Tuning an antibody against a DUF2622 protein

The target is a DUF2622 domain-containing protein from Enterobacteriaceae. The site is rich in acidic residues and lies mainly on a helix and the C-terminal tail.

Target sequence: MAKFTVRVELHGAGDSHYDALYEAMAAEGFTKTITSVSGVVYDLPHGEYNYSSEESVGEVRTKVSAIADKIISNSVLVTRSSGRSWVGLDETDEE

Starting antibody Fv: VH: QVQLQQPGAELVKPGASVKLSCKASGYPFLYARMNWVKQRPGQGLEWIGNIYPKDGKTNYNEKFKRKATLTVDTSSSTAYMQLSSLTSDDSAVYYCVRPSNYYGGLGYWGQGTLVTVSA VL: DIVMTQAAPSVSVTPGESVSISCRSSKSLVRPSGNNRLYWFLQRPGQSPQLLIYRASNRLSGVPDRFSGSGSGTAFTLRISRVEAEDVGVYYCLQNYQRPYTFGAGTKLELK

Folding the sequences together gives this model.
């Protein structure tokens, strides 16, 4: 299982477009969260997603682009990650 | 589209139990917590607890820990709340509620089930 | 538990006037990102609560711009300008900063 970090920037978008994006990405198994080595779950920055699969980086990009294209003009970056580090993220509120 | 379907009403006797259902559709049921909220006239809204359907893990408001039991049936995308040892204080509308992925908070509400506890 | 206080149980306004509804929390609701974990809901008669304002000051899409949220930390305000008949109902604040999540007691908006 490879780990991917995905960034989607919607062009000329407001909060309603991002709401639709977050819902559509969640339906395809992308999460807005990342878990630390100590098990604490954090919310990723705006427009970023975590994903795990056996797919190639190109296959993941194609999948994300198909999701985002249904919403509005966009830019997509998919990174196959060997590690992630962060500061200043909020712990997930577990609602 | 996210939908949370609840029965409109339940009439129950004091001392009995009732199991309230919430059938979810339009989103990946396993990956969003299901919350439950109580509303009595004059007492406003009270958060009861939630359940994560994937692993069944629950968080309860201590006030309701001995009153409510939250479960899910993942095969039918249905969340349940059982209320035990019913009294007149349990007469209320009970909502199932899912958070919004982007906005946060309690974004998607069922229509509520009116529970009436009457001899 | 975090106590959420809406000091006014009701307010009456003449249509077209403005009103403010206050909500205070017993603990700061600010997260490291600067987000306040404070939400405003409207419950119209006979309906489920609906989310209006998320993270203290952000309107949901479709909510009229005459609604605005402000405040930070422990004190929050919902302002409704040019009040209309469709604004009638009970307004609740909610914190999701820590469990148990708690609501204010509600402020009923009525027209004169």
């Amino acid at each position: 299982m490879a780990k991917f970090t995905v960034r989607v920037e919607l062009h000329g978008a407001g909060d309603s477009h991002y709401d639709a994006l977050y819902e559509a990405m969640a339906a395809e198994g992308f999460t807005k969260t990342i878990t630390s080595v100590s098990g604490v779950v954090y919310d990723l920055p705006h427009g970023e997603y975590n994903y795990s699969s056996e797919e190639s980086v190109g296959e993941v990009r194609t999948k994300v682009s198909a999701i985002a294209d249904k919403i509005i003009s966009n830019s997509v970056l998919v990174t196959r990650s060997s590690g992630r580090s962060w500061v200043g993220l909020d712990e997930t509120d577990e609602e | 589209q996210v939908q949370l379907q609840q029965p409109g009403a339940e009439l129950v006797k004091p001392g009995a139990s009732v199991k309230l259902s919430c059938k979810a559709s339009g989103y990946p049921f396993l990956y969003a917590r299901m919350n439950w909220v109580k509303q009595r006239p004059g007492q406003g809204l009270e958060w009861i607890g939630n359940i994560y359907p994937k692993d069944g893990k629950t968080n309860y408001n201590e006030k309701f820990k001995r009153k409510a039991t939250l479960t899910v049936d993942t095969s039918s995308s249905t969340a349940y709340m059982q209320l035990s040892s019913l009294t007149s204080d349990d007469s209320a509308v009970y909502y199932c509620v899912r958070p919004s992925n982007y906005y946060g908070g309690l974004g998607y509400w069922g229509q509520g089930t009116l529970v009436t506890v009457s001899a | 538990d975090i106590v959420m206080t809406q000091a006014a149980p009701s307010v009456s306004v003449t249509p077209g006037e403005s009103v403010s509804i206050s909500c205070r929390s017993s603990k700061s609701l600010v997260r490291p990102s600067g987000n306040n974990r404070l939400y405003w809901f409207l419950q119209r008669p006979g309906q489920s609560p609906q989310l209006l304002i998320y993270r203290a000051s952000n309107r949901l899409s479709g909510v009229p711009d005459r609604f605005s949220g402000s405040g930070s930390g422990t004190a929050f305000t919902l302002r409704i300008s040019r009040v209309e008949a469709e604004d009638v109902g009970v307004y609740y604040c909610l914190q999701n900063y820590q469990r148990p999540y708690t609501f204010g007691a509600g402020t009923k908006l009525e027209l004169k």

Numbering is sequential along each chain. The structures and binding effects described here may be plausible, but they are computed, not measured.

What happens with P to L at heavy position 28 and P to Q at light position 32, in each chain's first CDR? The pair is predicted to strengthen binding, and both mutations are kept. Heavy P28 lies against target A27, whereas leucine rests on E23. Light Q32 replaces packing against target D90 with a hydrogen bond from its backbone. Replacing proline frees a backbone NH, which may help, but this design cannot separate the mutations' effects.

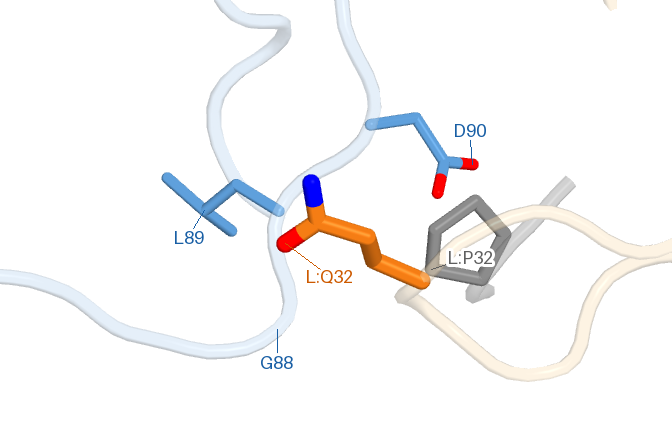
P to Q at light position 32, with the old side chain gray, the new one orange, and target G88, L89 and D90 blue. In every panel, a dashed line is a polar contact in that particular model; the text counts only contacts that most of the models share.

What does R to L at light position 59, in CDR-L2, do? Predicted binding stays level with the best design so far, and the mutation is dropped. Neither residue holds a lasting contact with the target, which probably explains why the charge is dispensable.

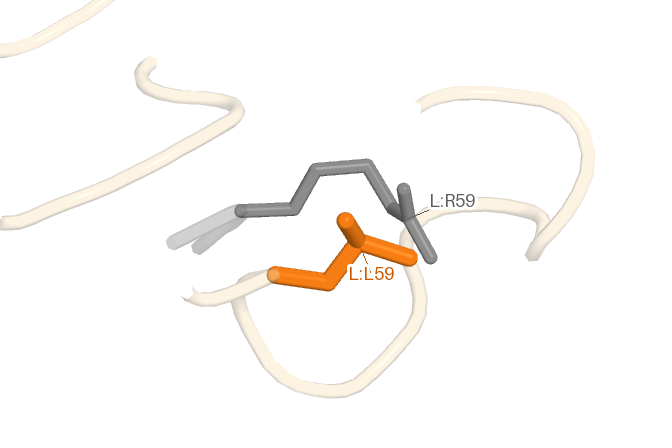
R to L at light position 59, with no target residue near enough to show.

How does N to H at heavy position 50, in CDR-H2, fare? It is predicted to leave binding about the same, so N50 stays. Asparagine hydrogen-bonds to the backbone of target E94, while histidine only grazes that residue. The bond seems to add little, or a new one from light R99 to the target D93 backbone compensates.

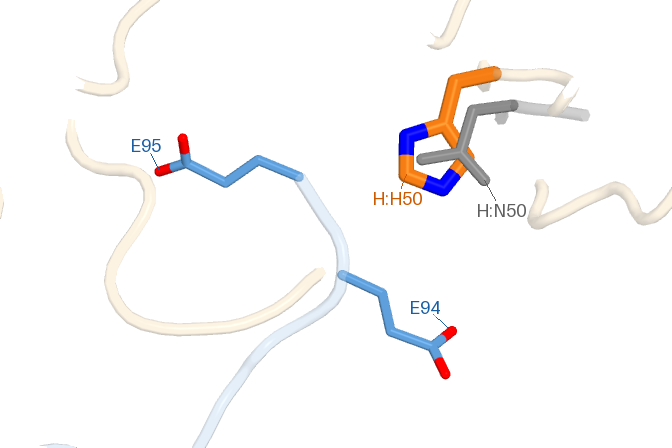
N to H at heavy position 50, near target E94 and E95.

What follows from Y to M at heavy position 102, in CDR-H3, with S to G at light position 33, in CDR-L1? This design is predicted to weaken binding and is set aside. Methionine still lies against target Y18 and H46 but loses tyrosine's hydrogen bond to H46. Glycine keeps the backbone bond to target D90 but lacks the hydroxyl through which serine also bonds to it. Either loss could be responsible.

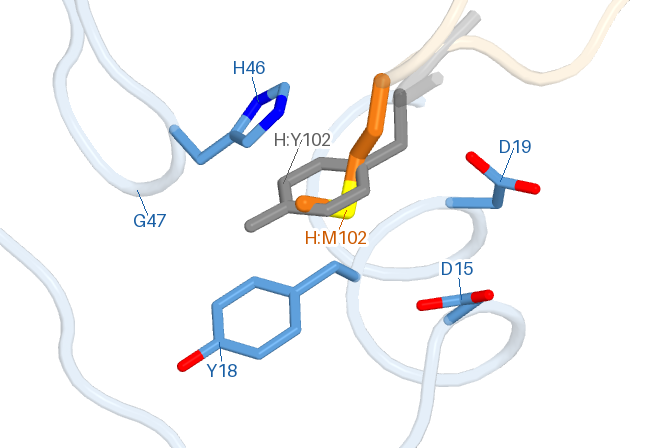
Y to M at heavy position 102, among target D15, Y18, D19 and H46.

What about R to H at light position 37, in CDR-L1? Predicted binding hardly moves, and R37 remains. Arginine forms a salt bridge with target D93, whereas the shorter, mostly neutral histidine only brushes D90 and D93. Even on an acidic surface, some salt bridges appear expendable.

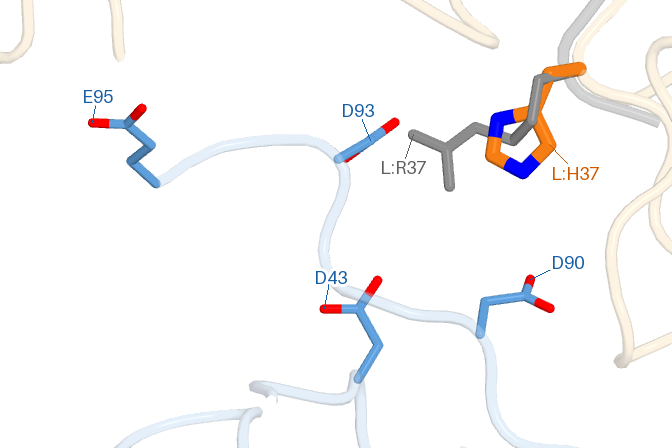
R to H at light position 37, near target D43, D90, D93 and E95.

How does the interface respond to R to N at heavy position 33, in CDR-H1? The mutation is predicted to weaken binding and is discarded. Arginine lies along target E94 and E95 and makes a salt bridge with E94. Asparagine touches only E95, suggesting that length and positive charge matter here.

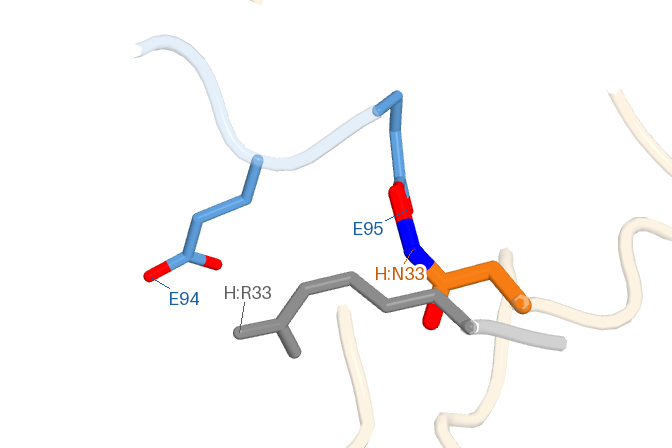
R to N at heavy position 33, beside target E94 and E95.

What comes of R to W at light position 31 together with S to F at light position 33? These CDR-L1 mutations are predicted to weaken binding greatly, and neither is kept. Tryptophan still rests on target D90 but loses arginine's hydrogen bond to the E91 backbone. Phenylalanine trades the hydrogen bonds to target G88 and D90 for packing against G88 and L89. Heavy R33 also loses its salt bridge to target E94, so one or both bulky rings may be displacing the tail.

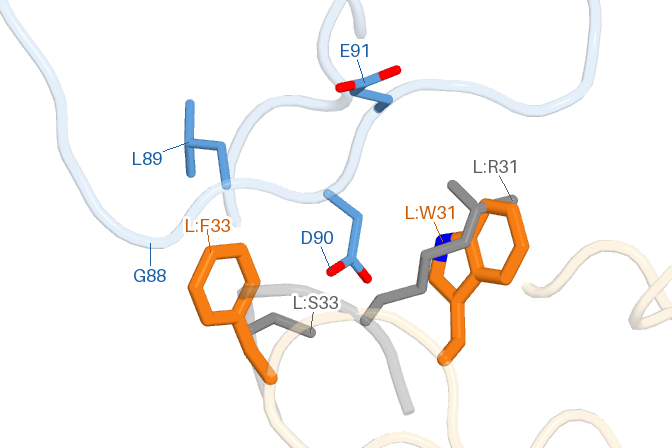
R to W at light position 31 and S to F at light position 33, with target G88, L89, D90 and E91.

What is the effect of N to H at heavy position 101, in CDR-H3? It is predicted to strengthen binding and joins the best design so far. Asparagine touches only target Y22. Histidine spreads across D19, Y22 and E23, hydrogen-bonds to E23, and bonds through its backbone to target D19 and K32. A larger ring that remains polar plausibly suits this acidic helix.

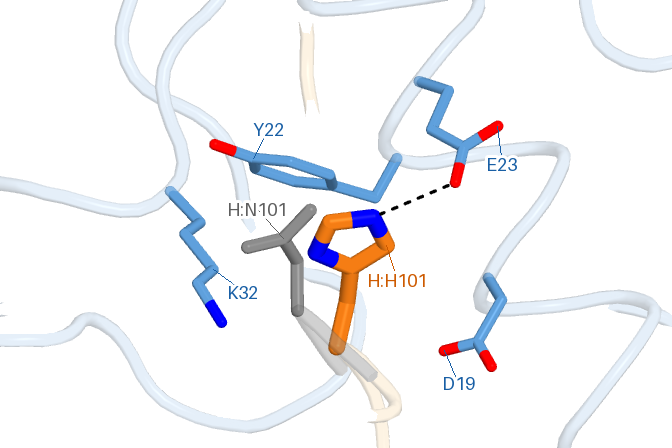
N to H at heavy position 101, with target D19, Y22, E23 and K32.

Where does R to K at heavy position 98, in CDR-H3, lead? Lysine is predicted to strengthen binding and is carried forward. Both residues form a salt bridge with target E23, so that contact does not explain the gain. Elsewhere, heavy L28 reaches target A24 and heavy Y103 bonds to D15, while some heavy-chain contacts with the tail disappear. Lysine may let the loops settle better on the helix.

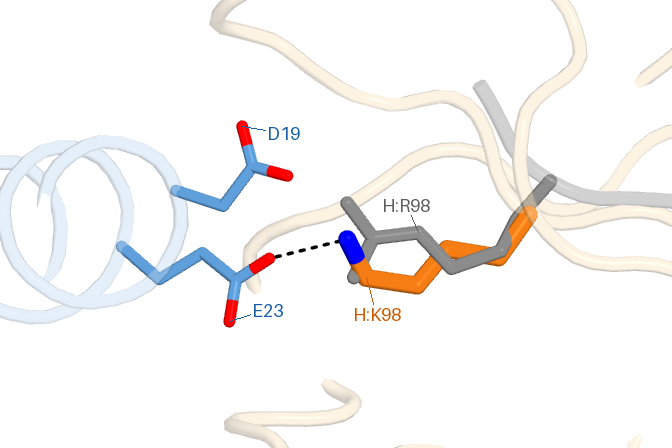
R to K at heavy position 98, near target D19 and E23.

And R to K at light position 99, in CDR-L3? Binding is predicted to be essentially unchanged, so arginine stays. Lysine keeps the hydrogen bond to the target D93 backbone but loses the salt bridge to E94, perhaps tolerably because heavy R33 also pairs with that glutamate.

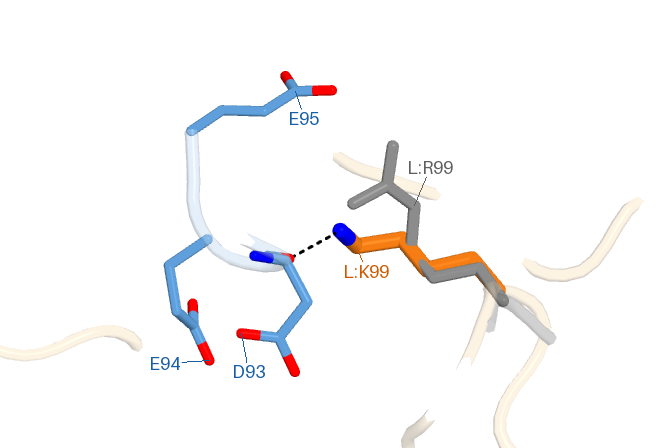
R to K at light position 99, beside target D93, E94 and E95.

What does Y to F at heavy position 103, in CDR-H3, do? It makes little difference to predicted binding and is not adopted. The ring still sits against target D15, so the lost hydroxyl bond to that residue seems to contribute little.

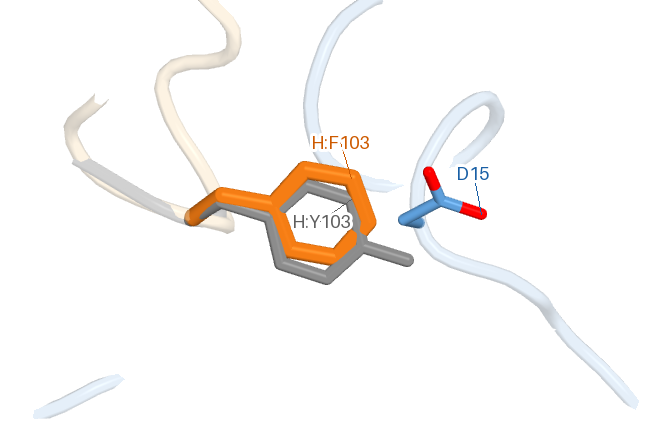
Y to F at heavy position 103, next to target D15.

How does S to N at light position 33 turn out? It is predicted to weaken binding, and serine is retained. Serine bonds to target D90 through both backbone and side chain, while asparagine scarcely reaches G88 or D90. Neighboring light Q32 loses its bond to D90 too. Together with the glycine and phenylalanine designs, this suggests a need for a small side chain bearing a hydroxyl.

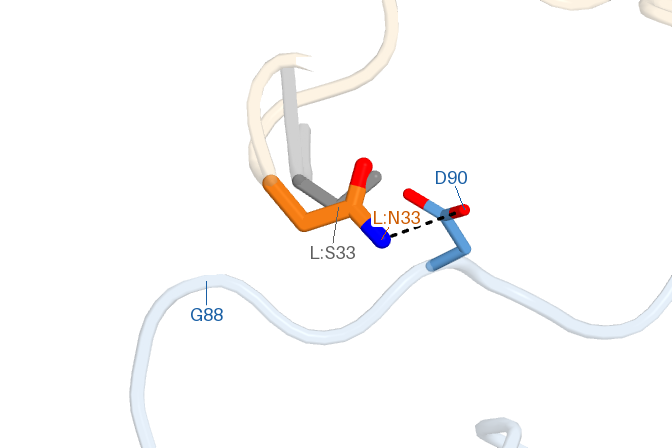
S to N at light position 33, near target G88 and D90.

What results from Y to T at heavy position 27, in CDR-H1, with Y to N at light position 101, in CDR-L3? The combination is predicted to weaken binding, so both tyrosines stay. Threonine replaces ring packing on target E23 with a hydrogen bond. Light Y101 hydrogen-bonds to target D93 and E94, but the shorter asparagine makes no stable contact. That loss is a plausible cause, though neither mutation is tested alone.

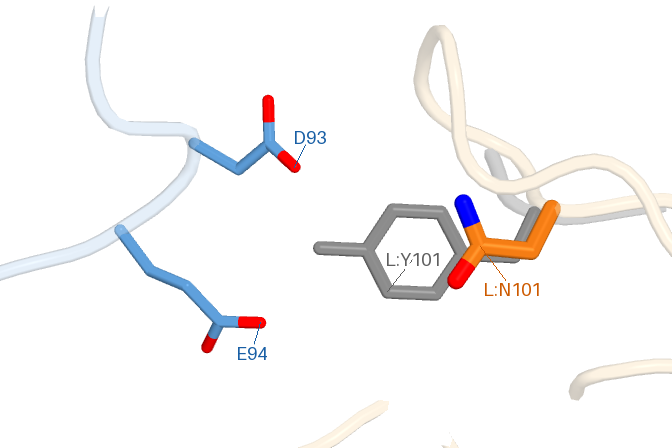
Y to N at light position 101, with target D93 and E94.

What happens with L to P at heavy position 28? Restoring the starting residue is predicted to weaken binding sharply, and leucine stays. In the best design so far, L28 lies against target E23 and A24 and bonds to E23 through its backbone. Proline, lacking a backbone NH, keeps only the packing on E23. This supports a role for L28 in the earlier paired gain.

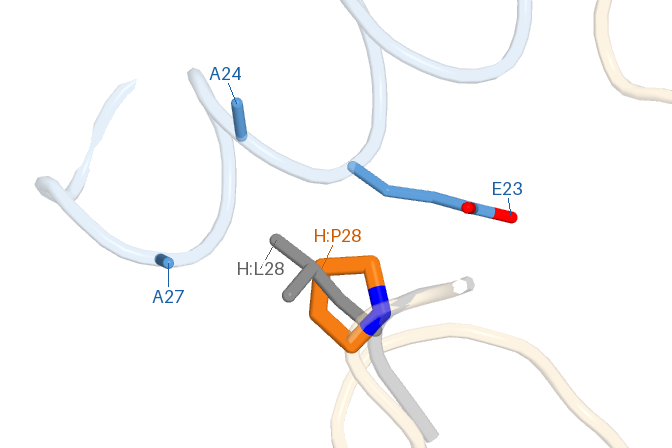
L to P at heavy position 28, near target E23, A24 and A27.

How does Y to F at heavy position 102 fare? Predicted binding holds steady, and tyrosine is left in place. Both rings nestle against target D15, Y18 and H46, with the same backbone bond to D19. The hydroxyl's earlier bond to H46 is already absent in this background, so there is apparently little to lose.

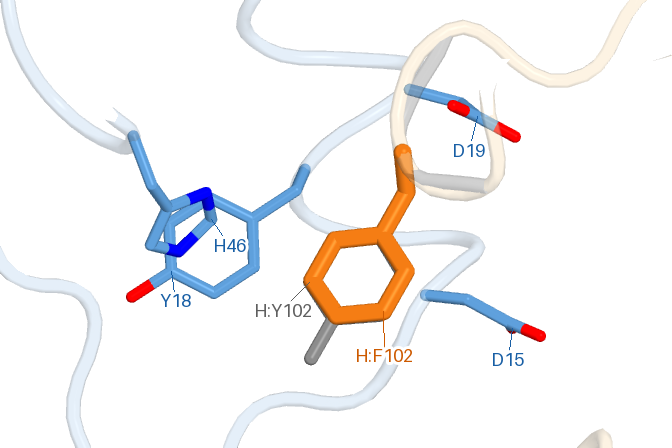
Y to F at heavy position 102, among target D15, Y18, D19 and H46.

The best design overall carries heavy L28, K98 and H101 and light Q32. Together these mutations are predicted to strengthen binding greatly over the start, and the interface is modelled with confidence.

Final design: VH: QVQLQQPGAELVKPGASVKLSCKASGYLFLYARMNWVKQRPGQGLEWIGNIYPKDGKTNYNEKFKRKATLTVDTSSSTAYMQLSSLTSDDSAVYYCVKPSHYYGGLGYWGQGTLVTVSA VL: DIVMTQAAPSVSVTPGESVSISCRSSKSLVRQSGNNRLYWFLQRPGQSPQLLIYRASNRLSGVPDRFSGSGSGTAFTLRISRVEAEDVGVYYCLQNYQRPYTFGAGTKLELK

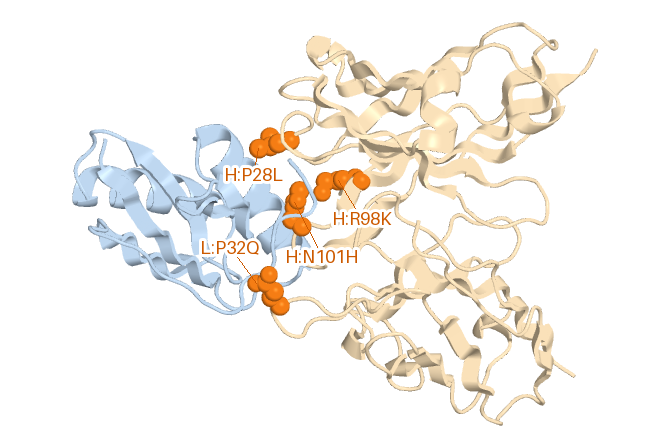
The final complex, with the target pale blue, the antibody pale orange and the mutated side chains as orange spheres.

Against the target's helix, the predictions favor leucine with its free backbone NH at heavy 28, lysine at heavy 98 and histidine at heavy 101, all converging on target E23. Aromatic rings at heavy 102 and 103 cover the area around target D15, and either can spare its hydroxyl.

Along the tail, they favor a long, positive side chain at heavy 33 for target E94, serine at light 33 for D90, and probably tyrosine at light 101 for D93 and E94. They argue against proline at heavy 28, a short neutral residue at heavy 33, and added bulk at light 33.